Researcher: The target is a toxin from Rhodobacterales, or possibly one domain of it. The site lies on its helices and a loop near its N-terminus.

Target sequence: MADPRWVIRPAARADLAAIWRYGLETWGEAQADAYADSLFALFDLLADFPEMARERSEFTPPVRIHPSGAHLVIYRLEQGCPDILRILHARQDLTAYLSE

Starting nanobody: QWQLVESGGGLVQAGGSLRLSCTASGFDVRDYLMGWYRQTAGNEREWVAFIFIGGYTQYADSVEGRFTISRDNAKNTVYLQMNSLKPEDTAVYYCAADSLEGYESDGFDYWGQGTPVTVSS

Modelled complex:
Amino acid sequence: MADPRWVIRPAARADLAAIWRYGLETWGEAQADAYADSLFALFDLLADFPEMARERSEFTPPVRIHPSGAHLVIYRLEQGCPDILRILHARQDLTAYLSE
Amino acid sequence: QWQLVESGGGLVQAGGSLRLSCTASGFDVRDYLMGWYRQTAGNEREWVAFIFIGGYTQYADSVEGRFTISRDNAKNTVYLQMNSLKPEDTAVYYCAADSLEGYESDGFDYWGQGTPVTVSS
């Protein structure tokens, strides 16, 4: 690993971009940037405290879930490093999106 | 169609500086995850720096503190400022963009042709 304090999977990168674009269209760039900054700040916090969210065995493979605003950050640990899998709206059906 | 063109590579003495540029066409660099990778002969491409939507930046441990990624949205260009260069920074440097069109992509899906950088001791 040796590199970033956290990593973000392609699906989560797409989720982040969709969230940012919705914010841009709805509230403007300043608010969209601030919301994205809150997500990045959470990723940094997860790097400091990787086990702060409990492992949820009801999913296969198991994941950890932490809220951020209207969204849930879905991650797992790879050798202690947060691996951001998805960023889903809190009302979404997680089972539909977490079938690996 | 989306294109990325790198420039600014060359030969430089150890301890020196270079600034690489990556000019995009077909899309706005503001709207996408952009990055720099590098590759030495016989090795896989190595991540160097990312700039995310909203301006958040990430760096590989080997370059943090020496390299800075930035962008100029008006020029549709991403930069890599490389300071305190070392011989081990010798590589071909590639600009990359993530189009966000495919959830199955394991990485960036648009690449420039690369710009070579040689750091002499």

Modeller: Every structure and outcome here reflects how a prediction model sees the interface, not a laboratory measurement. Numbering is sequential along each chain, with no antibody scheme.

Researcher: The binder's D31 in CDR1 grazes target W20 and R21, and its Y103 in CDR3 grazes P10 and A11. What do D31->F and Y103->R do?

Modeller: Predicted affinity rises, and both are kept. F31 packs against target W20 and R21, R103 only brushes P10 and A14, and binder L100 gains target A14. The new aromatic packing may help, though neither substitution is isolated.

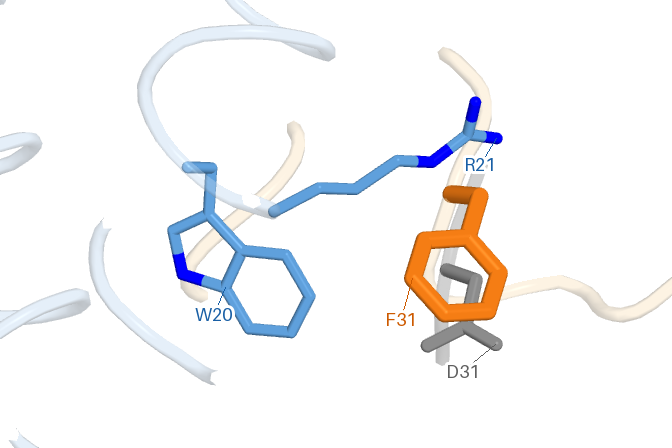
D31->F beside target W20 and R21, with the old side chain gray, the new one orange and target residues blue. Only one of the repeated predictions is pictured each time, with dashes for its possible hydrogen bonds; the text follows the consensus of the predictions, so the two can differ.

Researcher: In CDR2, F52 rests against target W6, I8 and F40. What about F52->L?

Modeller: This design is predicted to bind far more weakly, with no reliable placement. Leucine probably fills that hydrophobic patch too poorly.

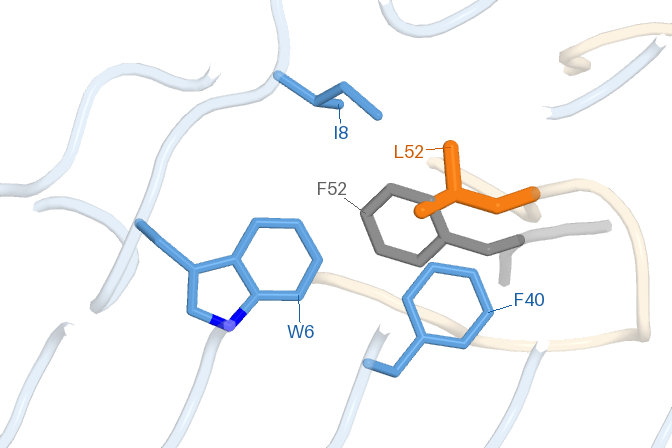
F52->L with target W6, I8 and F40.

Researcher: And S105->Q, where the CDR3 serine skims target P10 and R13?

Modeller: Predicted affinity holds level, so serine stays. Glutamine only skims target P10, suggesting a peripheral position.

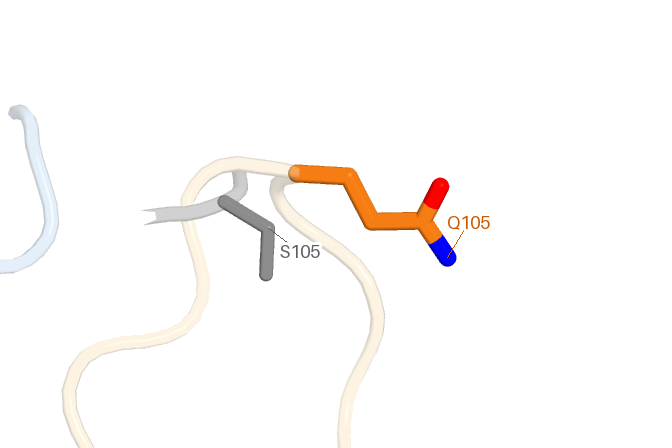
S105->Q, with no target residue close enough to draw.

Researcher: Y56 in CDR2 contacts target W6 and F40 and hydrogen-bonds to D44. How does Y56->W fare?

Modeller: Predicted binding is about the same, and tyrosine remains. Tryptophan lies against target D37 and F40, perhaps offsetting the lost contacts with its broader ring.

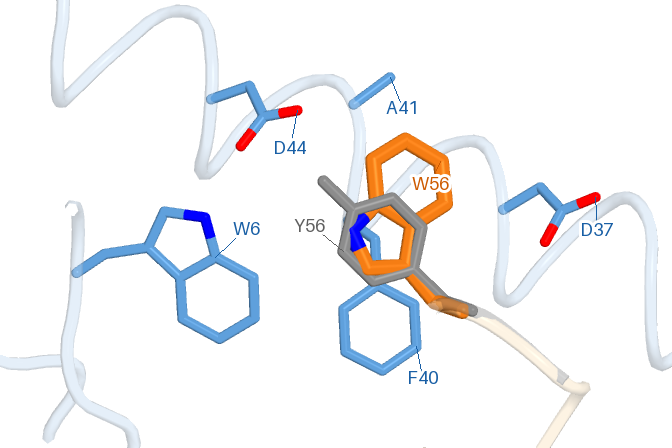
Y56->W with target W6, D37, F40 and D44.

Researcher: What about G54->E, Y56->I and D106->A? Near Y56, binder G54 grazes target W20, D33 and D37, while D106 in CDR3 forms a salt bridge with target R9.

Modeller: Predicted affinity falls steeply, and the binding mode is uncertain. Glutamate may be repelled by the target's aspartates, but losing the ring or the bridge could also matter.

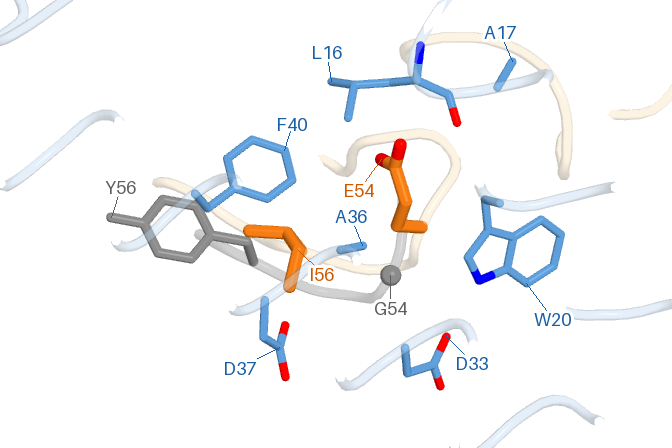
G54->E and Y56->I with target W20, D33, D37 and F40.

Researcher: I53 in CDR2 contacts target A17 and W20. In CDR3, G102 brushes target P10, and G107 brushes R13. What follows I53->P, G102->N and G107->D?

Modeller: The design is predicted to bind more tightly and becomes the best design so far. P53 keeps target W20, while N102 and D107 make little or no contact. Binder R103 gains a backbone-to-backbone hydrogen bond with target A11, though binder D98 loses its salt bridge to R13. The loops may settle differently, but no single substitution can be credited.

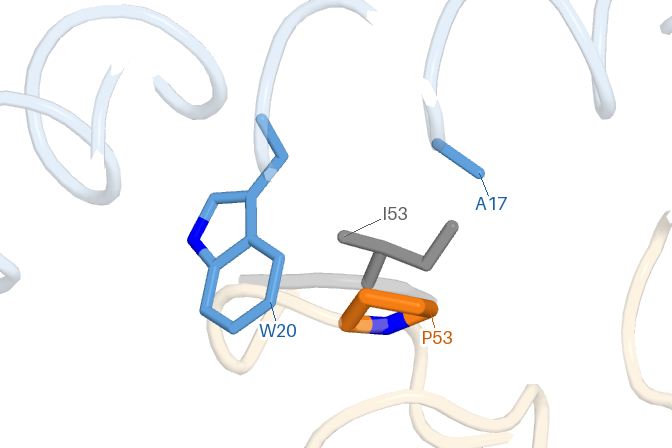
I53->P with target A17 and W20.

Researcher: Binder F31 now contacts target W20, R21 and L24, Y56 contacts W6 and F40, and L100 in CDR3 contacts R13 and A17. What of F31->D, Y56->F and L100->G?

Modeller: There is a large fall in predicted affinity. F56 keeps both partners, but D31 and G100 hardly reach the target, and binder R103 loses its hydrogen bonds to target A11. Lost hydrophobic packing is the likely cost.

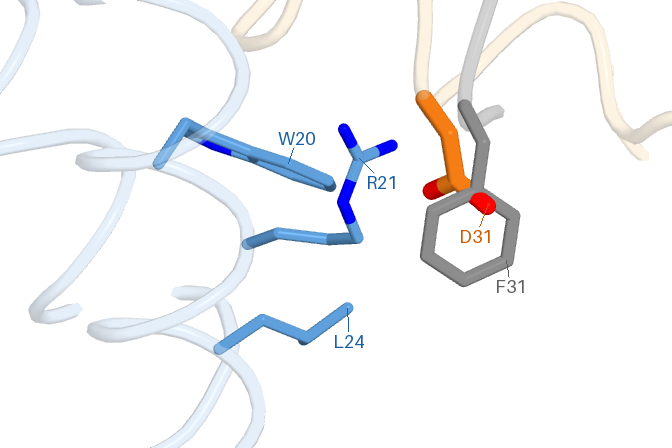
F31->D with target W20, R21 and L24.

Researcher: Binder R103 hydrogen-bonds to target A11, packs against A11 and A14, and pairs with D15, near the like-charged R86. Q58 in CDR2 contacts target W6, and E104 in CDR3 skims P10. How about Q58->I, R103->S and E104->V?

Modeller: Predicted binding is much weaker. I58 and V104 retain the old contacts, while S103 keeps target A11 but loses A14 and D15. That loss may contribute, though the other substitutions could share the blame.

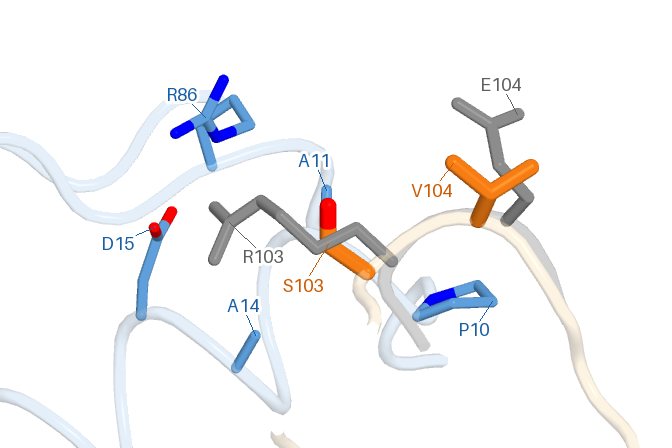
R103->S and E104->V with target P10, A11, A14 and D15.

Researcher: R30 in CDR1 lies on target W20 and pairs with E29. Binder F52 now contacts target L16 and F40, and G54 grazes W20 and D33. What do R30->A, F52->Y and G54->R give?

Modeller: Predicted affinity falls sharply, leaving no dependable structure. A lost salt bridge, a buried hydroxyl and crowding at binder position 54 are all possible causes.

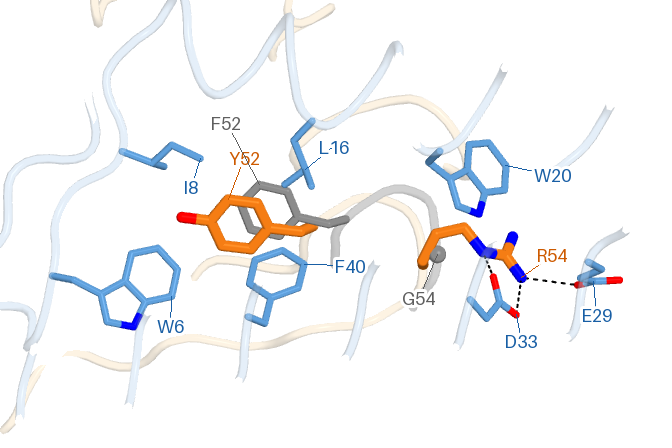
G54->R and F52->Y with target L16, W20, D33 and F40.

Researcher: And F50->Y, P53->L and E104->M? F50 in CDR2 brushes target R13, P53 rests on W20, and E104 skims P10.

Modeller: Predicted affinity hardly moves, and none is kept. L53 adds target A17, while Y50 and M104 stay marginal, which may explain the tolerance.

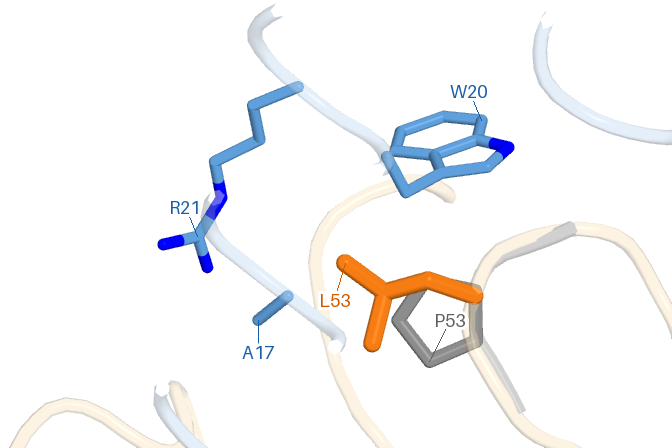
P53->L with target A17, W20 and R21.

Researcher: What about R103->L alone, given the arginine's contacts with target A11, A14 and D15?

Modeller: It is predicted to bind about as tightly, so arginine stays. Leucine contacts only target A14, while binder D98 regains its bridge to target R13. Pairing with target D15 therefore looks dispensable, perhaps because other contacts compensate.

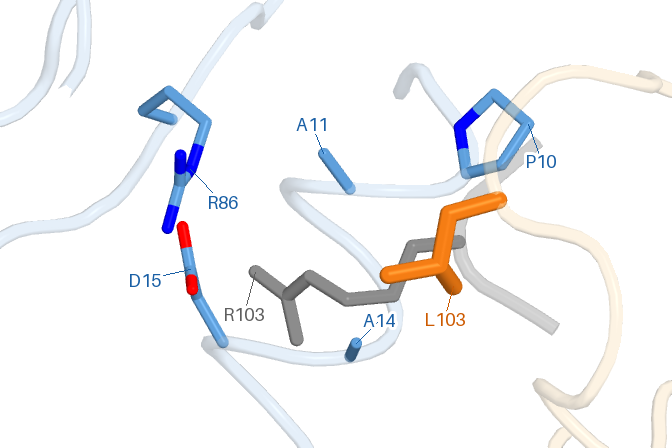
R103->L with target A11, A14, D15 and R86.

Researcher: L33 in CDR1 only just reaches target R13. What does L33->D do?

Modeller: The design is predicted to bind more weakly. Binder D33 and D98 both form salt bridges with target R13, but binder L100 loses target A17, and R103 loses packing and a hydrogen bond at A11. The bridges may not repay those losses and the cost of burying charge.

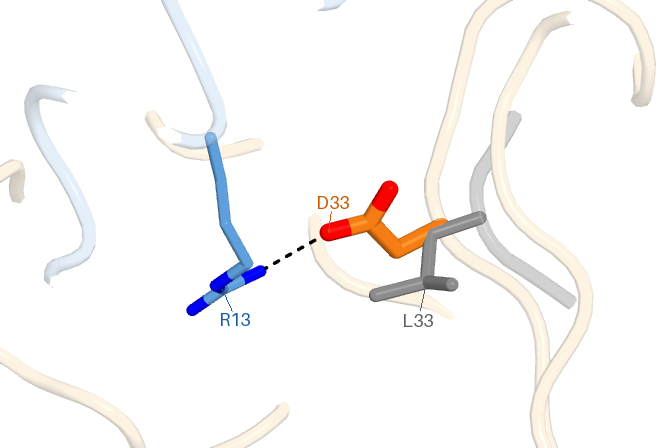
L33->D with target R13.

Researcher: Binder D106 now contacts target P10 and pairs with R13. How does D106->Y compare?

Modeller: Predicted affinity rises, and tyrosine is carried forward. It packs along target R9, P10 and R13, so a broad ring seems to suit this surface better than a charge.

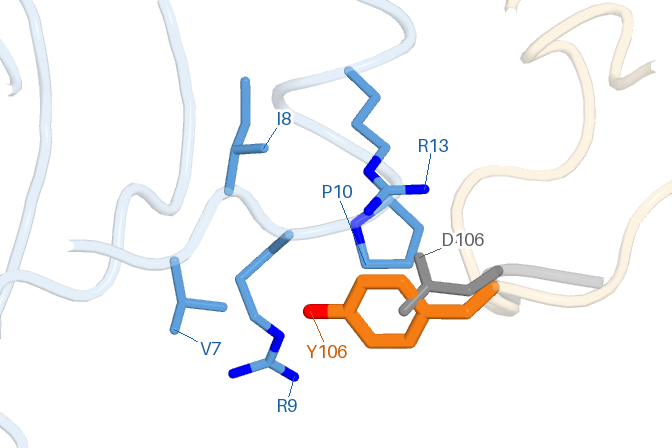
D106->Y with target R9, P10 and R13.

Researcher: What about P53->L, L100->G and R103->Y? The proline contacts target W20, the leucine R13 and A17, and the arginine A11, A14 and D15.

Modeller: Together they are predicted to weaken binding greatly. L53 adds target A17, G100 makes no lasting contact, and Y103 keeps only packing on A11. Both designs with G100 fare badly, which implicates the missing leucine without isolating it.

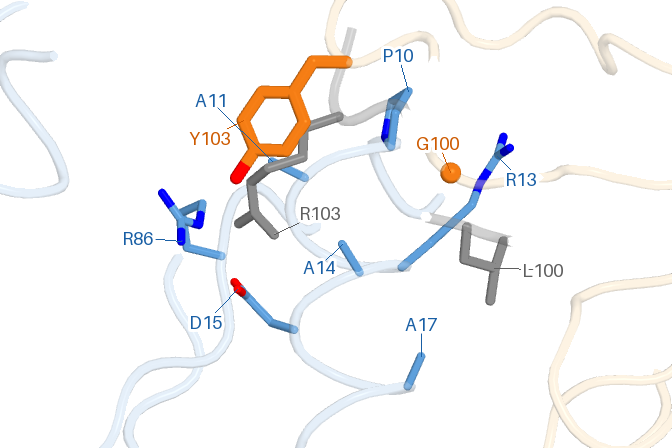
R103->Y and L100->G with target A11, R13, D15 and A17.

Researcher: And F52->W, where the phenylalanine sits against target L16 and F40?

Modeller: It is predicted to bind more tightly, making it the best design so far. Tryptophan keeps both partners and adds target I8 and R13. Given the leucine result, this patch appears to reward a large aromatic side chain.

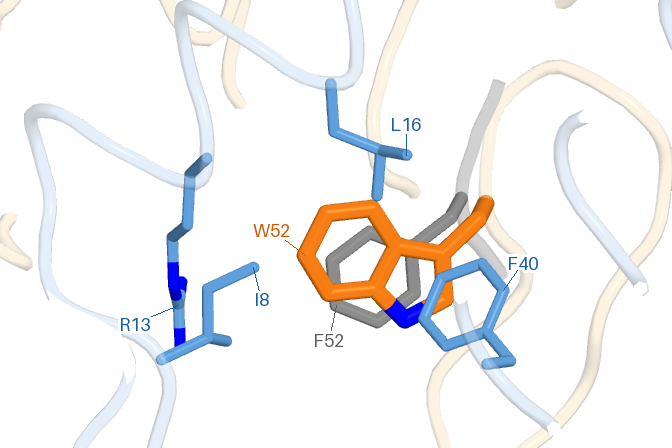
F52->W with target I8, R13, L16 and F40.

Researcher: Binder Y56 now contacts target F40, L100 contacts R13 and A17, and S105 grazes P10. What happens with Y56->W, L100->W and S105->L?

Modeller: Predicted affinity falls a long way, with no trustworthy placement. Since W56 is tolerated in an earlier design, crowding by W100 is plausible, though binder W52 may now leave W56 less room.

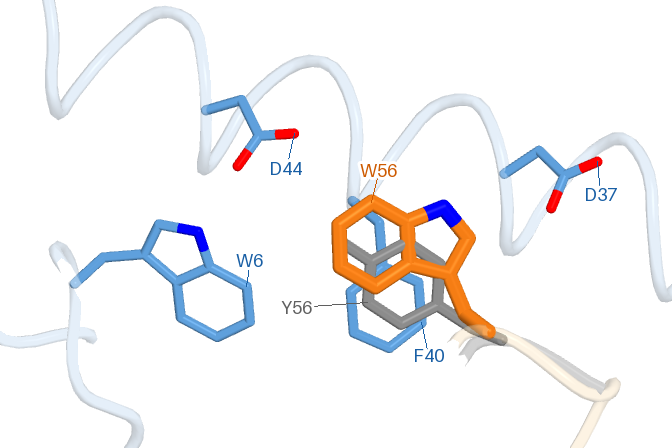
Y56->W with target W6, D37, F40 and D44.

Researcher: Binder P53 rests on target W20, while Y106 covers R9, P10 and R13 and hydrogen-bonds to the I8 backbone. What of P53->A and Y106->W?

Modeller: The pair is predicted to bind far more weakly. A53 still contacts target W20, and W106 spans V7 to P10 but lacks the hydrogen bond and the R13 contact. Those losses, or the loss of proline's rigidity, may be responsible.

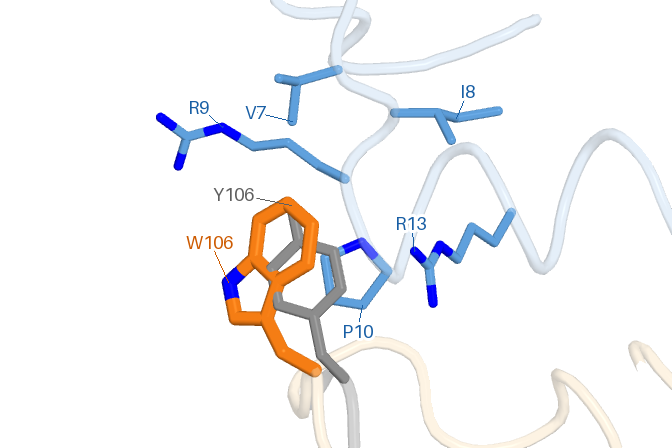
Y106->W with target V7, I8, R9, P10 and R13.

Researcher: Which design is best overall?

Modeller: The one carrying D31->F, F52->W, I53->P, G102->N, Y103->R, D106->Y and G107->D, which is predicted to bind far more tightly than the start, with a confidently modelled interface.

Its sequence: QWQLVESGGGLVQAGGSLRLSCTASGFDVRFYLMGWYRQTAGNEREWVAFIWPGGYTQYADSVEGRFTISRDNAKNTVYLQMNSLKPEDTAVYYCAADSLENRESYDFDYWGQGTPVTVSS

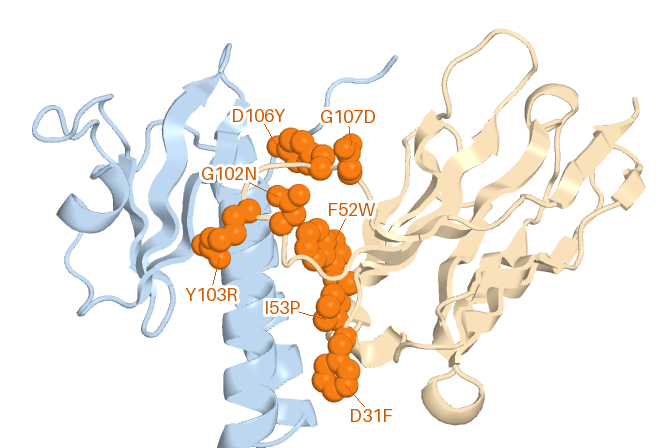
The final complex, with the target pale blue, the binder pale orange and side chains that differ from the start as orange spheres.

Researcher: What does this target want from a binder?

Modeller: The predictions favor aromatic packing, most clearly binder W52 against target I8, R13, L16 and F40, and binder Y106 along target R9, P10 and R13. Each is supported by a single substitution.

Combined substitutions suggest keeping binder F31 and P53 on target W20, an aromatic residue at binder position 56 on target F40, and binder L100 on target R13 and A17. Binder R30 supplies a salt bridge to target E29. Binder position 103 accepts arginine or leucine, both of which reach target A14.

The predictions disfavor shrinking binder position 52 to leucine or placing aspartate at 33, despite its salt bridge. Less certainly, they argue against glycine or tryptophan at 100 and long, charged side chains at 54.